The target is the YvlB N-terminal domain-containing protein from the FCB group.

Target sequence: MNSHEMKEEKMKILHMLAEGRITPDEADLLWETLESSASPPKTPEWLCIRVEEKGMERIKVNIPIGLARMGVALLPELAMVRINEKGIDLYSILDEKVTTGKIVDIREDDHVVEVYLD

Starting binder sequence: GNFYINIPEEEAKEFFKKDPGALEELYRLNEEAVKTPKSKEERKEEIKKLLREAKEKGEDPAAQFIIIYYLLLHILIYVADFLN

All structures and binding outcomes here are predictions from a computer model of the interface, not measurements.

Trial 1 makes V34F in the starting binder, the initial working design. Val34, in helix 2, rests against target Leu78 and Ala79 and forms a backbone hydrogen bond to target Arg82. The predicted verdict on V34F is reduced binding, and it is dropped. The variant cannot be placed reliably, but the ring may be too large for this site.

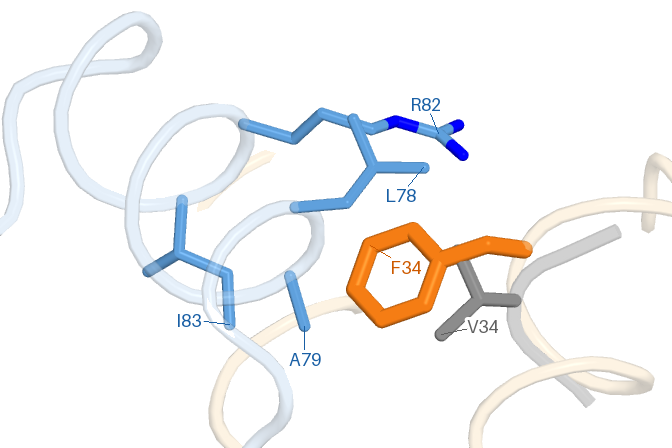
V34F beside target Leu78, Ala79 and Arg82, with the old side chain gray, the new one orange and target residues blue. The close-ups each come from a single predicted structure, whose polar contacts are dashed; the description keeps to bonds found in a majority of the models.

Trial 2 introduces A12E in helix 1, where Ala12 touches target Met70. As a result of A12E, predicted affinity is lost, so alanine stays. No dependable pose emerges; a charged carboxylate probably makes a poor partner for methionine.

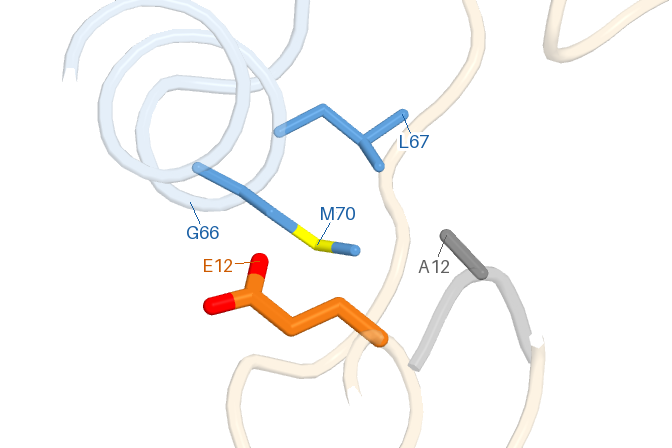
A12E laid onto the earlier pose, near target Gly66, Leu67 and Met70.

Trial 3 tests A80Q in helix 4, where Ala80 lies against target Ile83 and Lys86. What A80Q does to modelled binding is weaken it greatly, and it is rejected. The glutamine's contacts are uncertain, though the helices may approach too closely to admit it.

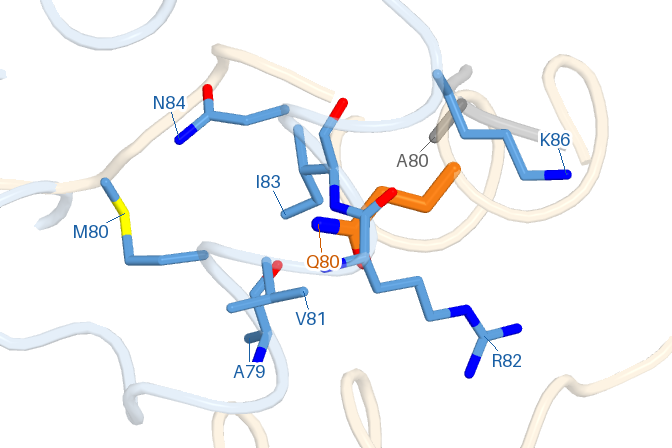
A80Q laid onto the earlier pose, near target Ala79, Arg82, Ile83 and Lys86.

Trial 4, N30V, replaces a helix 2 asparagine that contacts target Pro76. For predicted binding, N30V is detrimental, and Asn30 remains. The complex is poorly defined, but valine's branching near the backbone may fit badly here.

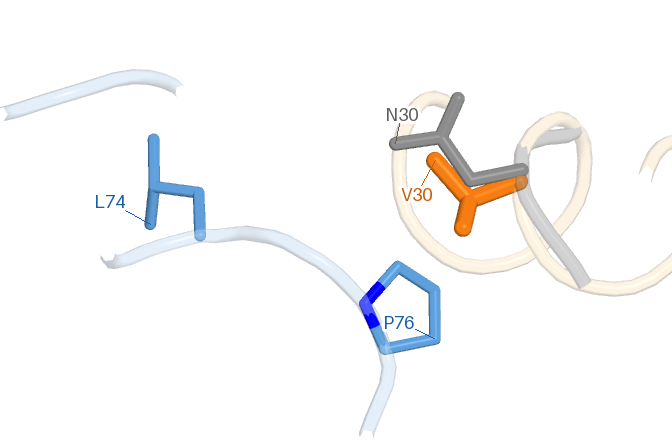
N30V laid onto the earlier pose, near target Leu74 and Pro76.

Trial 5 returns to the alanine beside target Ile83 and Lys86 with A80R. The A80R variant is predicted to bind far worse and is discarded. It has no reliable pose. Since neutral glutamine also fares badly, size is the likelier cause, perhaps compounded by repulsion from target Arg82 and Lys86.

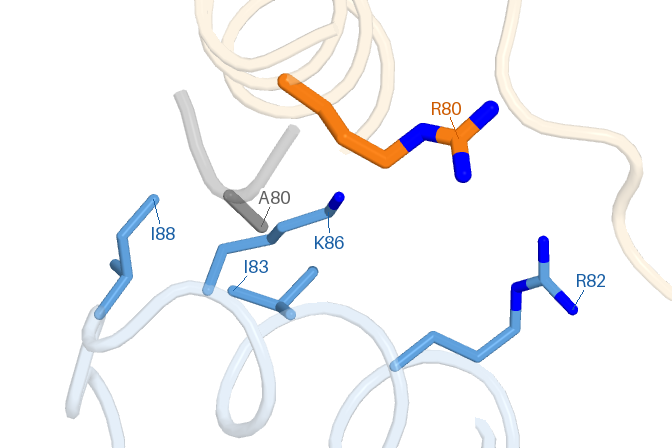
A80R with target Arg82, Ile83, Lys86 and Ile88.

Trial 6, I75V, shortens a helix 4 side chain that meets target Ile49 and Val61. The computed verdict is essentially unchanged binding, so the working design keeps Ile75. Valine holds target Ile49 but loses Val61. Gains elsewhere may compensate, including a salt bridge from binder Asp81 to target Lys86 and a hydrogen bond from binder Asn2 to target Lys60.

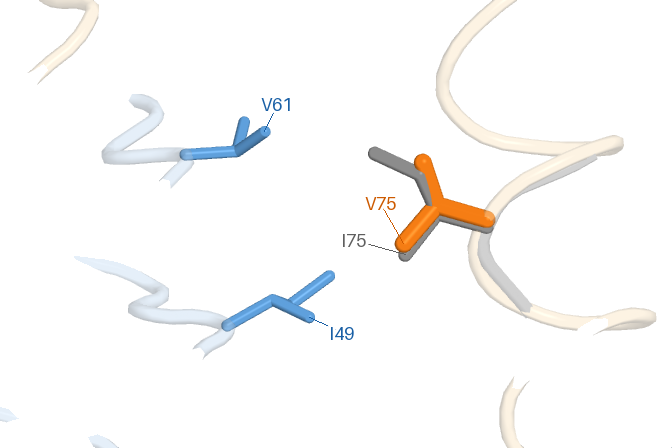
I75V with target Ile49 and Val61.

Trial 7 makes R43H in helix 3, where Arg43 sits near the like charge of target Arg82. As a result of R43H, much predicted affinity is lost, and arginine is retained. The variant has no trustworthy pose, and the original contacts do not explain the loss.

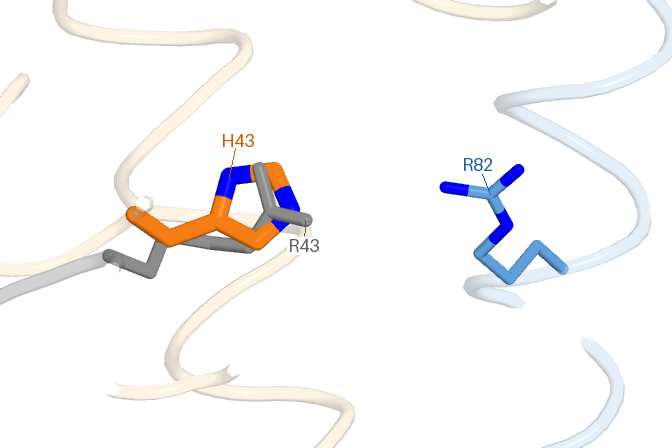
R43H with target Arg82.

Trial 8, V34I, enlarges the valine next to target Leu78 and Ala79 by one carbon. Its modelled effect is to weaken binding, and it is set aside. The new contacts are unresolved, but together with V34F the result suggests limited room.

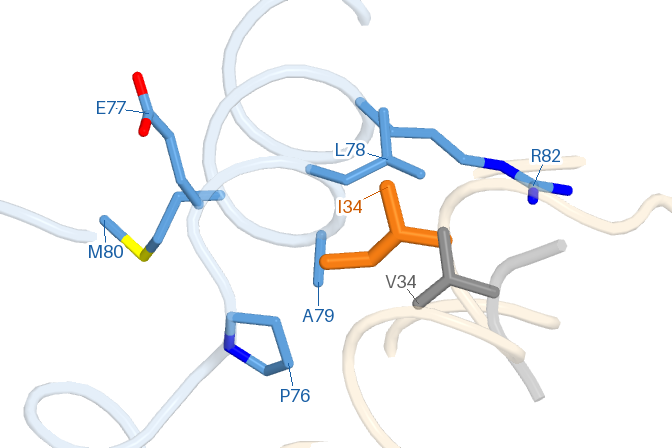
V34I laid onto the earlier pose, near target Pro76, Leu78, Ala79 and Arg82.

Trial 9 introduces I77Y in helix 4, where Ile77 only grazes target Arg82 and Ile83. For predicted binding, I77Y is strongly detrimental and is not kept. No clear pose results; the bulky ring may disturb how this helix seats.

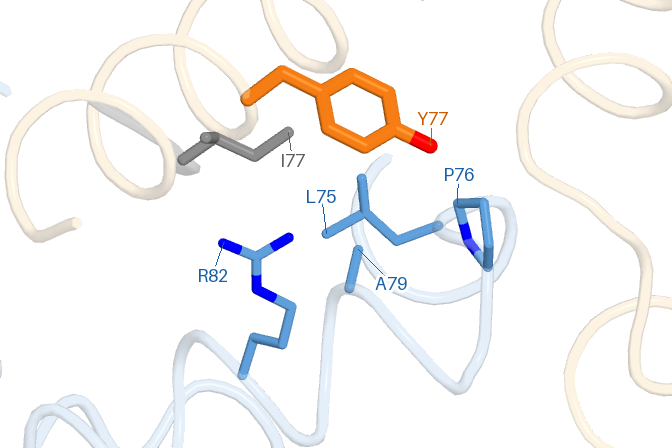
I77Y with target Leu75, Pro76, Ala79 and Arg82.

Trial 10, D81Q, replaces the helix 4 aspartate that forms a salt bridge with target Arg82. For the D81Q variant, the modelled interface binds far worse, so Asp81 stays. Although the pose is uncertain, a neutral amide cannot preserve the charge pair, which plausibly accounts for the drop.

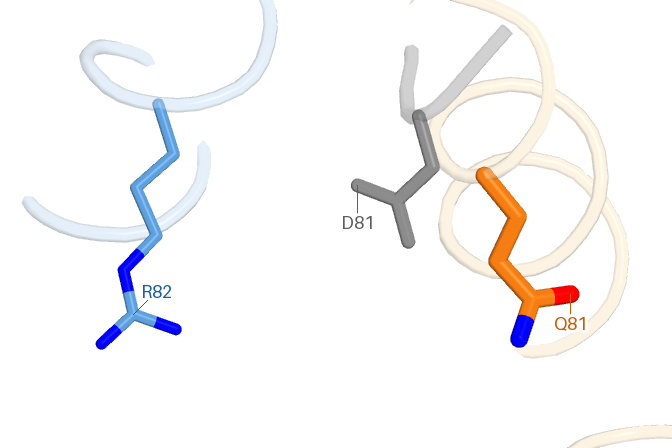
D81Q with target Arg82.

Trial 11 tests I7F in the binder's N-terminal loop, where Ile7 lightly brushes target Pro64 and Leu67. The predicted verdict on I7F is about the same binding, and it is not adopted. Phe7 settles against target Leu67, while binder Tyr27 and Tyr78 reach target Pro76 and Ile59, respectively. The added contacts bring no evident advantage.

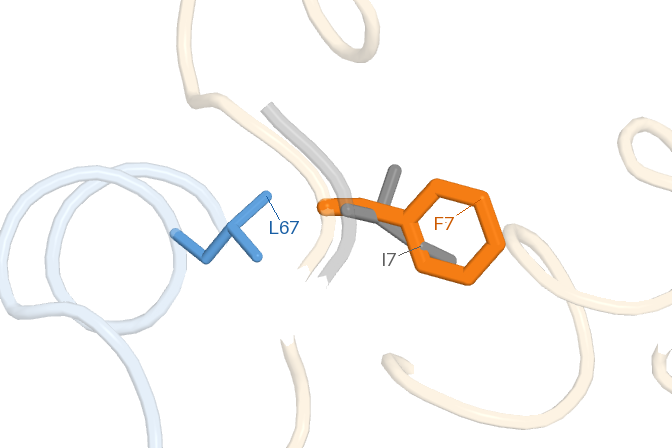
I7F with target Leu67.

Trial 12 makes I5A in the same loop. Ile5 pairs its backbone with that of target Asn62 and leans on target Ile63 and Pro64. As a result of I5A, predicted affinity is gained, and this variant becomes the working design. Ala5 keeps the hydrogen bond and the contact with target Ile63 but leaves Pro64, and binder Phe16 parts from target Met70. These losses do not explain the gain, though a smaller side chain may let the backbones pair more comfortably.

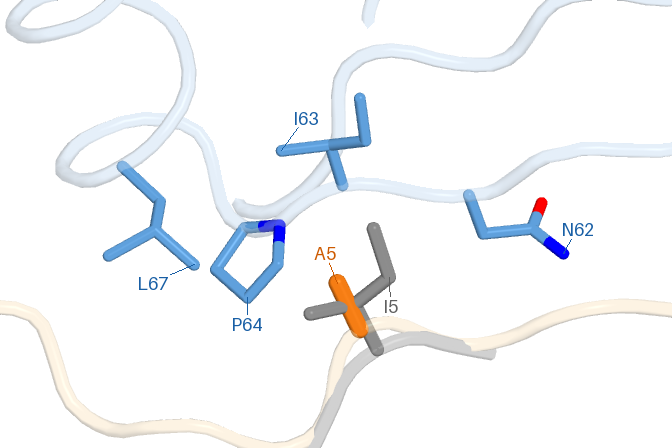
I5A with the old binder laid onto the new pose, near target Asn62, Ile63, Pro64 and Leu67.

Trial 13 adds E24R in helix 2, where Glu24 makes only marginal contact with target Ala18. What E24R does to computed binding is weaken it, leaving I5A as the only retained mutation. Arg24 finds no consistent target partner, so the charge reversal may act indirectly.

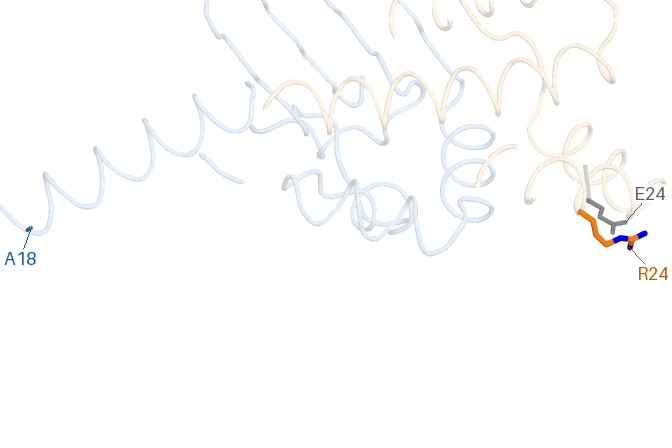
E24R with target Ala18.

Trial 14, A5P, alters the alanine that hydrogen-bonds to target Asn62 and touches target Ile63. For predicted binding, A5P is highly detrimental, and Ala5 stays. Proline contacts target Ile63 and Pro64, but its backbone no longer pairs with target Asn62, and binder Phe3 also loses a hydrogen bond to that residue. Proline lacks an amide hydrogen and constrains the chain, which probably disrupts pairing along the target strand.

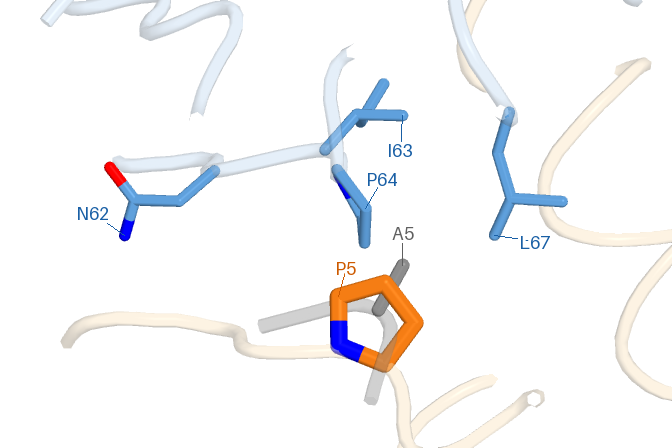
A5P with target Asn62, Ile63, Pro64 and Leu67.

Trial 15, N30G, removes the side chain resting on target Pro76. The N30G variant is expected to bind about as well as the working design and is not carried forward. Gly30 scarcely reaches that proline. Binder Phe65 picks up target Leu67, Met70 and Leu74, while binder Tyr69 loses the first two and binder Leu51 loses target Val61. These shifts may cancel, and position 30 seems to tolerate losing its side chain better than acquiring valine's shape.

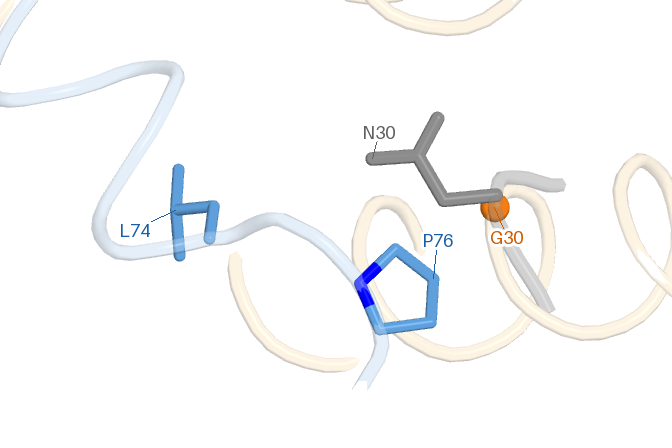
N30G with target Leu74 and Pro76.

Trial 16 makes V79L in helix 4, where Val79 nestles among target Ile88, Val104, Val113 and Val115. The modelled verdict on V79L is sharply reduced binding, and valine is kept. Leucine only skims target Ile88, Val113 and Val115, although binder Tyr69 gains target Leu74. This hydrophobic pocket appears to select for shape, with the longer leucine unable to seat.

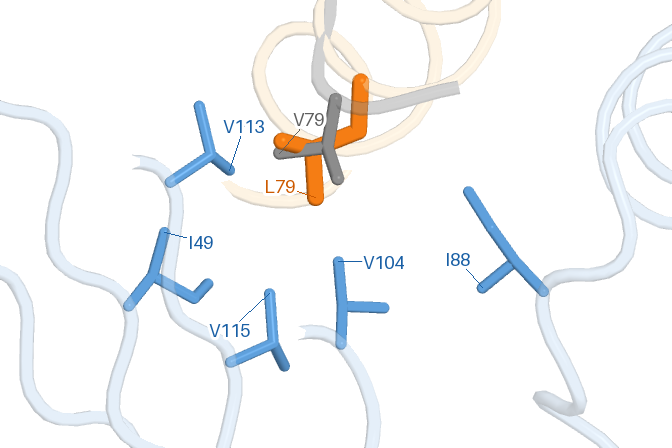
V79L with target Ile49, Ile88, Val104, Val113 and Val115.

Trial 17 repeats V34I, now alongside I5A, at the valine contacting target Leu78, Ala79 and Arg82. As a result, predicted affinity is again lost, and Val34 remains. Isoleucine keeps target Ala79 and the backbone hydrogen bond to Arg82 but trades target Leu78 for Pro76. Among other shifts, binder Glu31 loses that proline, suggesting that extra bulk displaces helix 2.

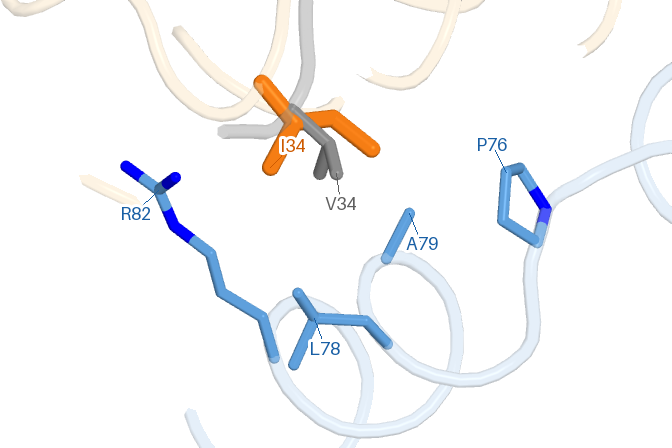
V34I with target Pro76, Leu78, Ala79 and Arg82.

Trial 18, L51A, truncates a helix 3 leucine lying against target Val61. What L51A does to predicted binding is weaken it severely, and it is rejected. The pose is unresolved; alanine may leave a gap against the target strand or within the binder itself.

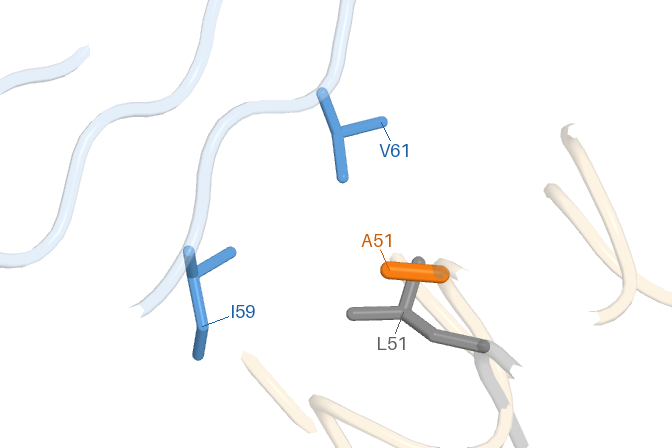
L51A with target Ile59 and Val61.

Trial 19, Y69F, removes the hydroxyl from a helix 4 tyrosine that covers target Leu67, Met70 and Gly71. For predicted binding, Y69F is beneficial, and it joins the working design. Phe69 keeps those contacts and adds target Leu74, while binder Ile77 closes onto target Ile83. This nonpolar face of the target helix probably suits a ring with no polar group to bury.

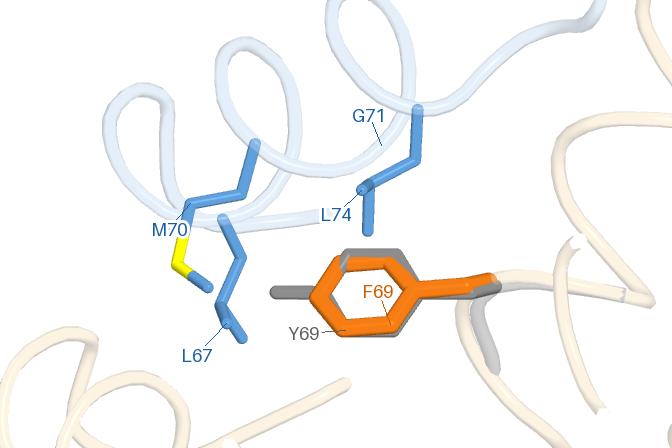
Y69F with target Leu67, Met70, Gly71 and Leu74.

The best design overall is I5A/Y69F, which has a confidently modelled interface and is predicted to bind far better than the start.

Final binder sequence: GNFYANIPEEEAKEFFKKDPGALEELYRLNEEAVKTPKSKEERKEEIKKLLREAKEKGEDPAAQFIIIFYLLLHILIYVADFLN

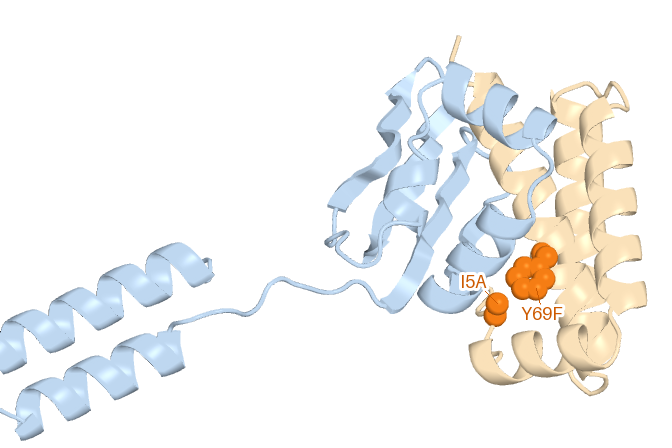
The final complex, with the target pale blue, the binder pale orange and the I5A/Y69F side chains as orange spheres.

The predictions favor a binder whose helix 4 presents closely fitted hydrophobic side chains: phenylalanine at 69 against target Leu67, Met70 and Leu74, valine at 79 in the pocket around target Ile88 and Val113, and alanine at 80 beside target Ile83. They also favor aspartate at binder position 81 opposite target Arg82, and leucine at 51 against target Val61. Binder Phe3 and a small, non-proline residue at 5 pair their backbones with the target strand at Lys60 and Asn62. Binder Val34 is best retained, as are Glu24 and Arg43, though contacts do not explain the latter two.

In the binder, the predictions disfavor extra bulk at 34, 77, 79 or 80, glutamate at 12, valine at 30 and loss of the charge at 81. The mutations I7F, N30G and I75V are each tolerated without a predicted gain.